Engineer: The target is an ankyrin repeat domain-containing protein from Gammaproteobacteria: MKKDKVKVTEEVLSDEKIKRFLDYRPYDQSSVDHHILLTAYRGLNESDFEKFIGFFQAENLDISAANKNGKTLLELAQQHNASEAYVNILQQAGS

The starting minibinder is: SEEERRRRLERRAREYFGELENFSEEMLRHLLALLEDLVGEEDHDDFPPPKNEDVRRVFRNIIIEEGNELSPEEFREFVEILAEMIRRRLQ

Here is the predicted structure of the unmutated complex.
């Protein structure tokens, strides 16, 4: 029996699981589109985030939705270290 | 009843808390901050994605599995219970 042939801990998110971020509705949130987008940004790796953005926009959700301070996710991500790939995704989707 | 709902949410939170057994203090503090922001207690504009893949995995699984199954009010309560368990371990 070959115990080390398959990586038991490897996890691949299906499109369905990525799309579940679109259905998340936190209690008492005033900017739903922004919160959905921010939560996915924090929870999904770069490749899954790119897929998520495609699903997000297909649902006619607003990628430019601002938080209470008037900042979009793109503006927030531009201030974060090591978020260059996410910024590229957001810039291309917003154009 | 409310008491049954509370016990159910506590049981779910304890299952996730058990997954944190091997988390370092830094990982627990990062996850705690994500959970606190998730329930809207503070604006964390400068809070980036977690660098640690185990922290990210736990966070995303909470969204994927609990965020869609629980009502918004139940989800907030679940998150608050889990956050309190983490705070107690950090004390």
């Amino acid at each position: 029996m070959k115990k080390d042939k398959v990586k038991v801990t490897e996890e691949v998110l299906s499109d369905e699981k990525i799309k579940r971020f679109l259905d998340y509705r936190p209690y008492d949130q005033s900017s739903v589109d922004h919160h959905i987008l921010l939560t996915a940004y924090r929870g999904l790796n770069e490749s899954d985030f790119e897929k998520f953005i495609g699903f997000f926009q297909a649902e006619n959700l607003d990628i430019s939705a601002a938080n209470k301070n008037g900042k979009t996710l793109l503006e927030l991500a531009q201030q974060h270290n090591a978020s260059e790939a996410y910024v590229n995704i957001l810039q291309q989707a917003g154009s | 009843s409310e008491e049954e709902r509370r016990r159910r949410l506590e049981r779910r939170a304890r299952e996730y808390f058990g997954e944190l057994e091997n988390f370092s203090e830094e990982m627990l503090r990062h996850l705690l901050a994500l959970l606190e922001d998730l329930v809207g207690e503070e604006d964390h504009d400068d809070f980036p994605p977690p660098k640690n893949e185990d922290v990210r995995r736990v966070f995303r699984n909470i969204i994927i599995e609990e965020g869609n199954e629980l009502s918004p009010e139940e989800f907030r309560e679940f998150v608050e219970i889990l956050a309190e368990m983490i705070r107690r371990r950090l004390q």

Analyst: All structures and binding outcomes here are computed, not measured.

Engineer: Is a binder with tyrosine in place of Phe47, glutamate in place of Pro50 and leucine in place of Arg60 predicted to outperform the starting sequence?

Analyst: No, it underperforms. Both loop mutations reduce packing against target Arg42, and Leu60 in helix 3 loses arginine's salt bridge to target Glu11. Any could contribute.

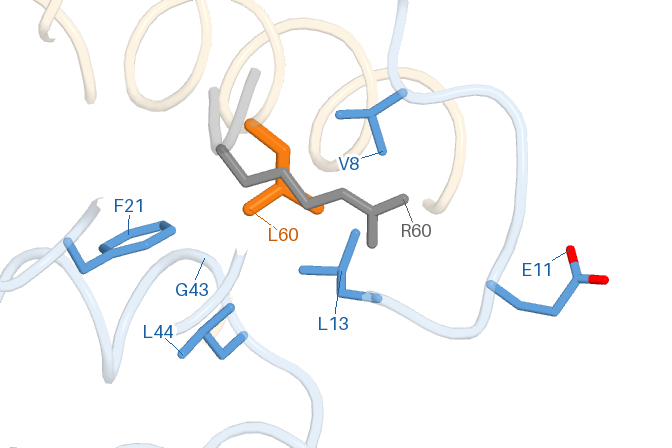
Leucine in place of Arg60 near target Glu11 and Phe21, with the old side chain gray, the new orange and target residues blue. The close-ups each come from a single predicted structure, whose polar contacts are dashed; the text counts only contacts that most of the models share.

Engineer: What affinity change is expected with leucine in place of Asp37, glutamate in place of Pro48 and isoleucine in place of Phe59?

Analyst: A large decrease, with no reliable pose. In the parent sequence, Asp37 in helix 2 pairs with target Arg42, Pro48 touches target His80, and Phe59 in helix 3 covers target Thr39, Arg42 and Gly43. Their effects can't be separated.

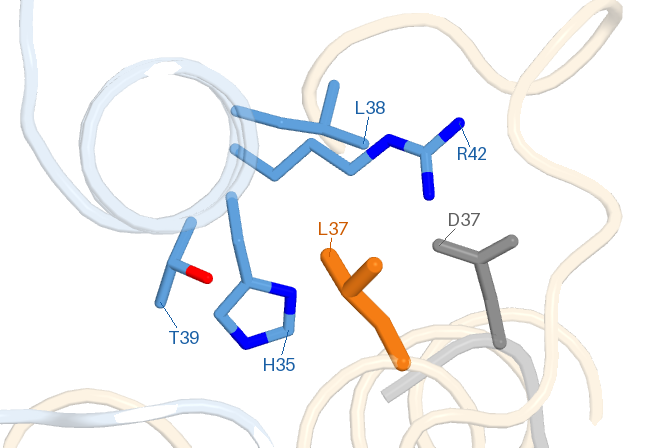
Leucine in place of Asp37, near target His35 and Arg42.

Engineer: Which way does predicted binding move with phenylalanine in place of Pro72, in helix 4?

Analyst: Sharply downward, leaving the pose uncertain. Proline only grazes target Arg25, Pro26 and Tyr27, so its contacts explain little. Its compact, rigid ring may matter.

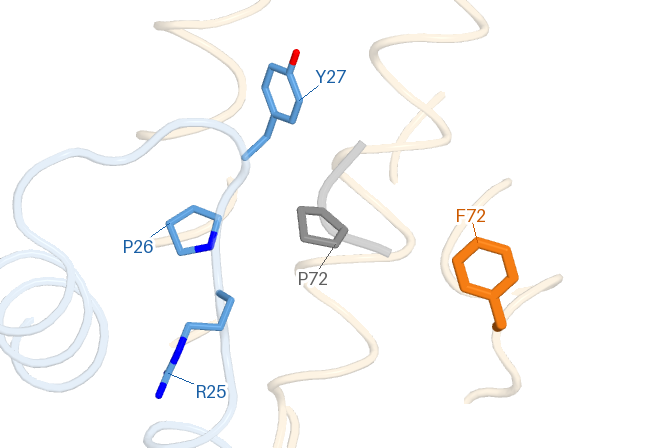
Phenylalanine in place of Pro72, laid onto the earlier pose beside target Arg25, Pro26 and Tyr27.

Engineer: Do aspartate in place of Pro48, alanine in place of Pro50 and serine in place of Glu65 destabilize the modelled association?

Analyst: Yes, it becomes less stable, and the binder shifts. Asp48 adds a hydrogen bond to the backbone of target Asn81, but Ala50 leaves target Arg42 for Ala82, and Ser65 forfeits the salt bridge to target Arg20.

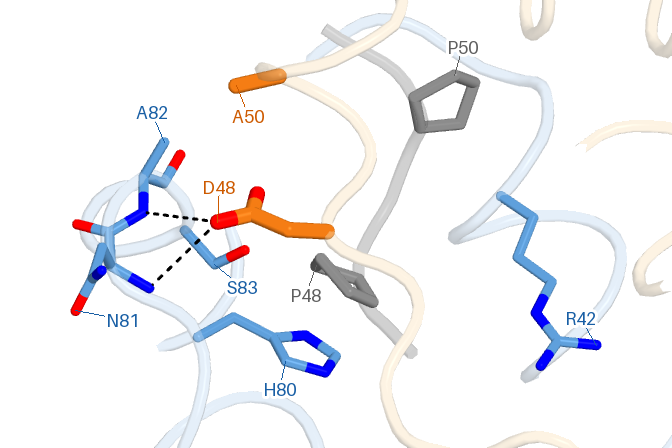
Aspartate in place of Pro48 and alanine in place of Pro50, near target Arg42, His80 and Ala82.

Engineer: Does histidine in place of Asn68, in helix 3, lose or gain predicted affinity?

Analyst: It gains, and this design becomes the parent sequence. Both residues lie against target Arg20, though a flat ring may suit arginine better. Elsewhere, binder Asp37 and Pro72 gain hydrogen bonds to target His35 and Tyr27, respectively.

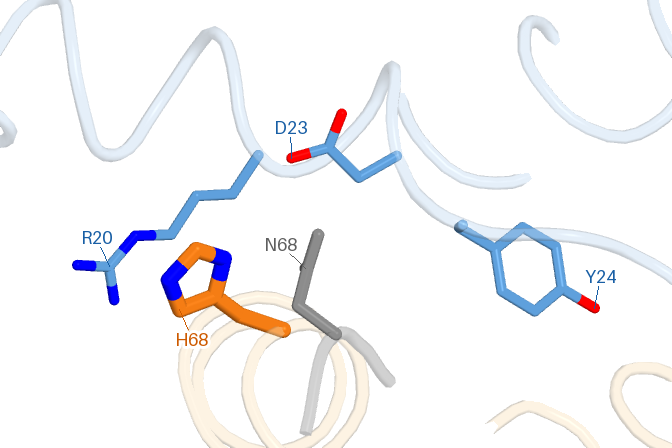
Histidine in place of Asn68, beside target Arg20.

Engineer: Is leucine in place of Ile64, also in helix 3, predicted to outperform that parent sequence?

Analyst: No, they perform alike, so isoleucine stays. Leucine trades packing on target Leu13 for Arg20 while keeping Lys17 and Phe21. Either hydrophobic shape seems to fit.

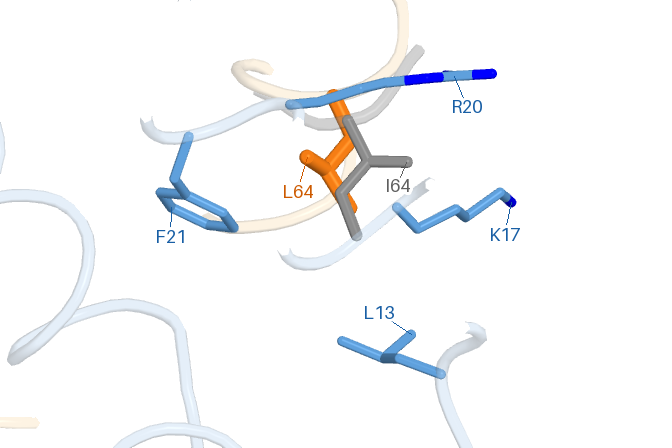
Leucine in place of Ile64, among target Leu13, Lys17, Arg20 and Phe21.

Engineer: What affinity change is expected with tyrosine in place of Arg56, in the same helix?

Analyst: A large decrease. Tyrosine still bonds to target Tyr86 and rests on Gly43, but loses the hydrogen bonds to the backbone of target Arg42 and Leu44. Arginine's reach and multiple donors probably suit this site.

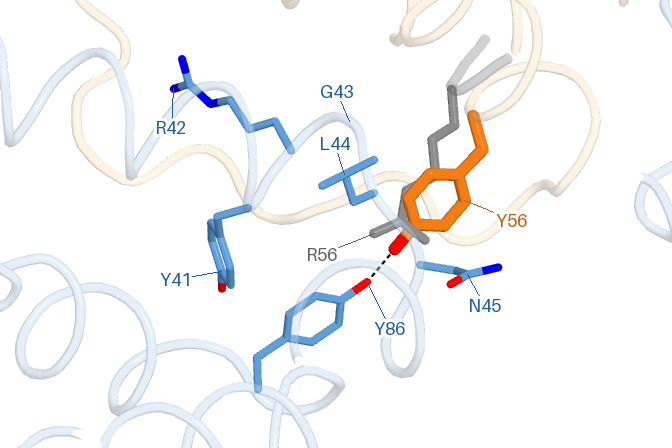
Tyrosine in place of Arg56, near target Arg42, Leu44 and Tyr86.

Engineer: Where does predicted binding move with asparagine in place of Asp43, in the loop?

Analyst: It stays flat, and aspartate remains. A faint contact with target Lys68 becomes one with Asn69, so the charge appears to matter little.

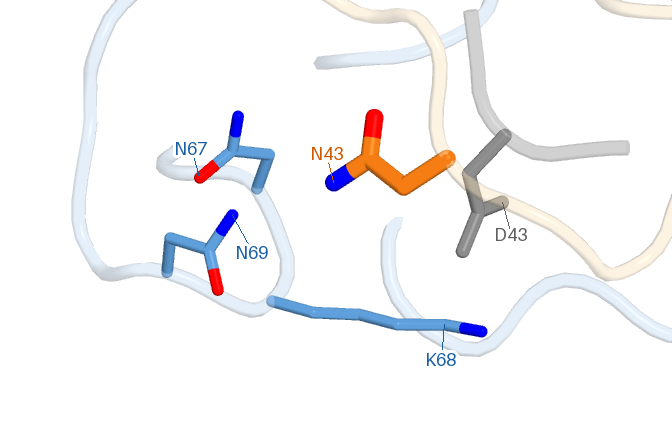
Asparagine in place of Asp43, near target Lys68 and Asn69.

Engineer: Do leucine in place of Asp37, aspartate in place of Ile64 and leucine in place of Glu73 destabilize the modelled complex?

Analyst: Yes, greatly, and no dependable pose emerges. Leu37 can't reproduce aspartate's polar bonds to target His35 and Arg42, while Asp64 brings charge to a site beside target Leu13 and Phe21. Both are suspects; Glu73 in helix 4 has no lasting target contact to lose.

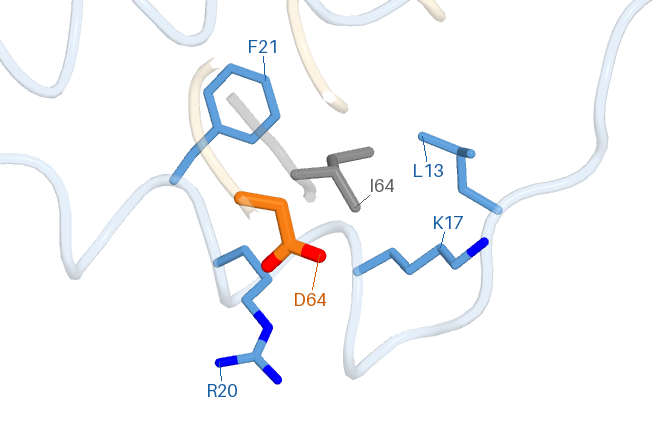
Aspartate in place of Ile64, near target Leu13 and Phe21.

Engineer: Does tyrosine in place of Asp37 lose or gain predicted affinity?

Analyst: It gains, and is carried forward. The salt bridge to target Arg42 goes, but tyrosine packs against target His35, Leu38 and Thr39 and hydrogen-bonds to His35 and Thr39. A large ring with a polar tip apparently more than replaces the charge.

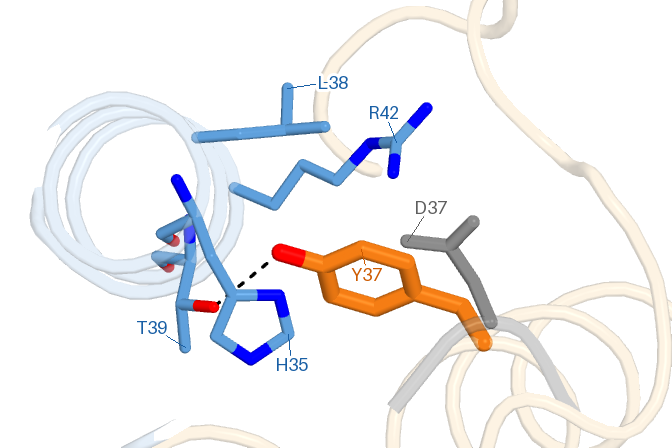
Tyrosine in place of Asp37, near target His35, Leu38, Thr39 and Arg42.

Engineer: Is a design with proline in place of Asp45, lysine in place of Glu65 and histidine in place of Phe75 predicted to outperform the parent sequence?

Analyst: No, it underperforms badly. Pro45 gains a backbone bond to target His80 as binder Asp46 loses one. Lys65 gives up salt bridges to target Lys17 and Arg20, and His75 in helix 4 keeps target Tyr24 but loses Tyr27. The charge reversal is a plausible cause, though not isolated.

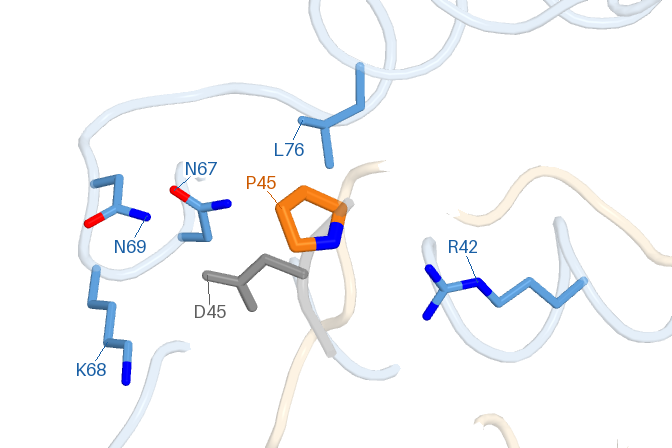
Proline in place of Asp45, near target Asn67, Lys68 and Leu76.

Engineer: What affinity change is expected with valine in place of Pro48, isoleucine in place of Arg60 and leucine in place of Phe75?

Analyst: A large decrease, with a shifted pose. Ile60 retains target Leu13 and Phe21, but Val48 hardly reaches target His80 and Leu75 loses target Tyr27. The loop also sheds backbone bonds to target Arg42 and His80.

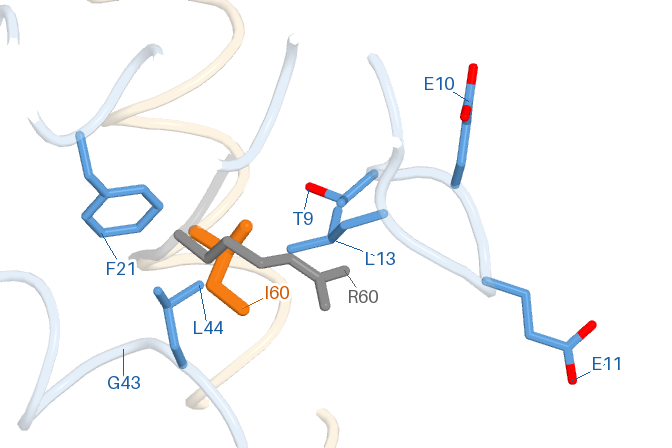
Isoleucine in place of Arg60, near target Leu13, Phe21 and Gly43.

Engineer: Which way does predicted binding move with isoleucine in place of Leu38, in helix 2?

Analyst: Neither way, so the parent sequence stands. Isoleucine loses leucine's hold on target Tyr24, and binder Tyr37 loses several hydrogen bonds. The contacts don't explain why this costs so little.

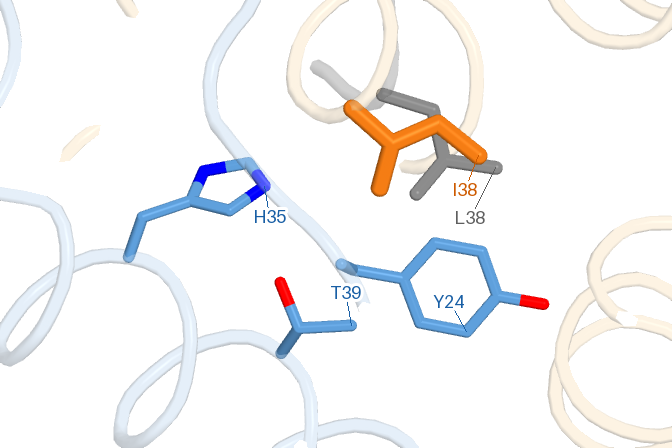
Isoleucine in place of Leu38, near target Tyr24, His35 and Thr39.

Engineer: Do isoleucine in place of Leu38, glutamate in place of Asp45 and glycine in place of Pro48 together destabilize the modelled association?

Analyst: No, it becomes more stable, and all three carry forward. Aspartate only brushes the target, whereas the longer Glu45 hydrogen-bonds to target Asn67, Asn69 and His80 and packs against Leu76. Gly48 makes little contact but may let the loop adjust. Since Ile38 alone is neutral, the loop mutations probably matter, though neither is isolated.

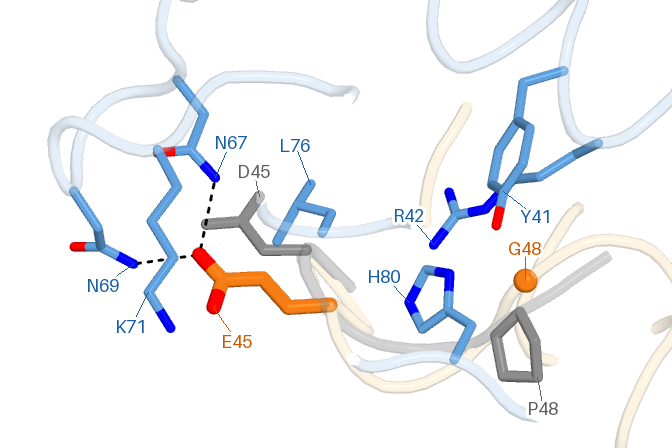
Glutamate in place of Asp45 and glycine in place of Pro48, near target Asn67, Asn69, Leu76 and His80.

Engineer: With alanine in place of Pro49, lysine in place of Arg60 and valine in place of Ile64, is predicted affinity lost or gained?

Analyst: Neither, so none is kept. Ala49 still meets target Tyr41 and Tyr86. Lys60 retains target Leu13 but loses Glu10 and Phe21, while Val64 retains Phe21 but loses Leu13. This trimming seems tolerable.

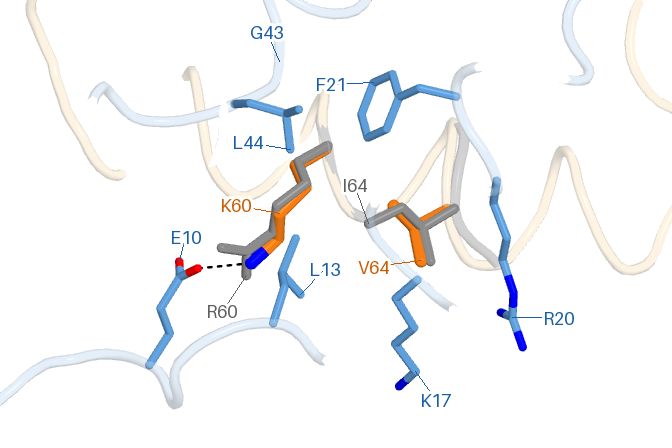
Lysine in place of Arg60 and valine in place of Ile64, near target Leu13 and Phe21.

Engineer: Is a design with aspartate in place of Arg12, tyrosine in place of Glu19 and tyrosine in place of Glu45 predicted to outperform the parent sequence?

Analyst: No, they perform alike. In helix 1, Asp12 gains a salt bridge to target Lys5, and Tyr19 extends from target Val6 to Val8. Tyr45 trades hydrogen bonds with target Asn67 and Asn69 for more packing and a bond to the Lys68 backbone. Gains and losses may cancel.

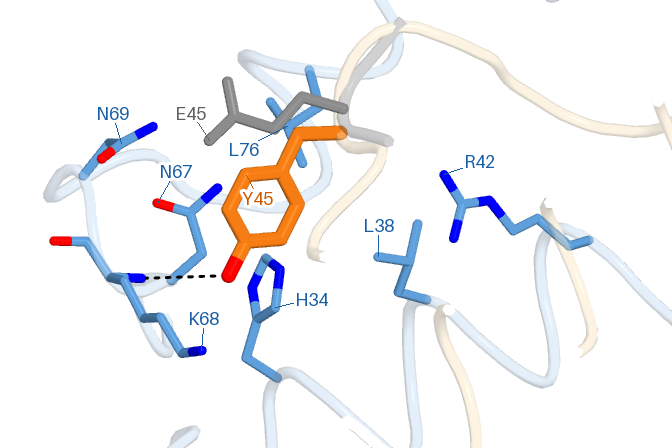
Tyrosine in place of Glu45, near target Leu38, Asn67, Lys68 and Leu76.

Engineer: Which design is best overall?

Analyst: The one carrying Tyr37, Ile38, Glu45, Gly48 and His68, predicted to bind far better than the start: SEEERRRRLERRAREYFGELENFSEEMLRHLLALLEYIVGEEDHEDFGPPKNEDVRRVFRNIIIEEGHELSPEEFREFVEILAEMIRRRLQ

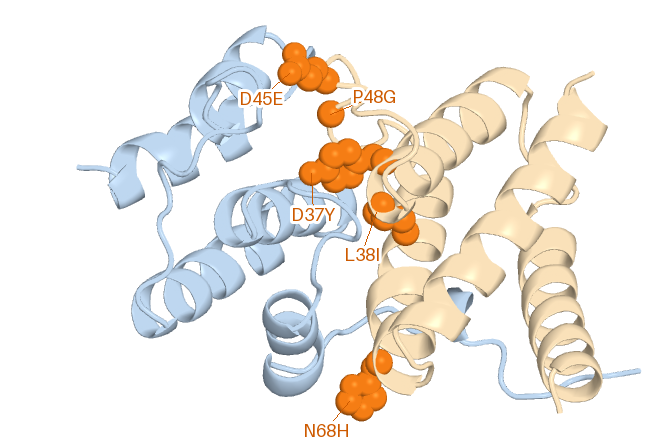
The final complex, with the target pale blue, the binder pale orange and side chains that differ from the start as orange spheres.

Engineer: What does this target want from a binder?

Analyst: In helix 3, the predictions favor Arg56 near target Gly43 and Leu44, a hydrophobic residue at 64 beside target Phe21, and His68 against target Arg20. They favor Tyr37 at target His35 and a loop that reaches target Asn67 and Leu76, with glutamate or possibly tyrosine at 45.

Combined mutations suggest, less firmly, keeping Phe59 over target Thr39 and Gly43, a long basic residue at 60, Glu65 facing target Lys17 and Arg20, and Phe75 against target Tyr24. The predictions disfavor tyrosine at 56 and phenylalanine at 72. Leucine at 37, aspartate at 64 and lysine at 65 also look risky, though each appears only alongside other mutations.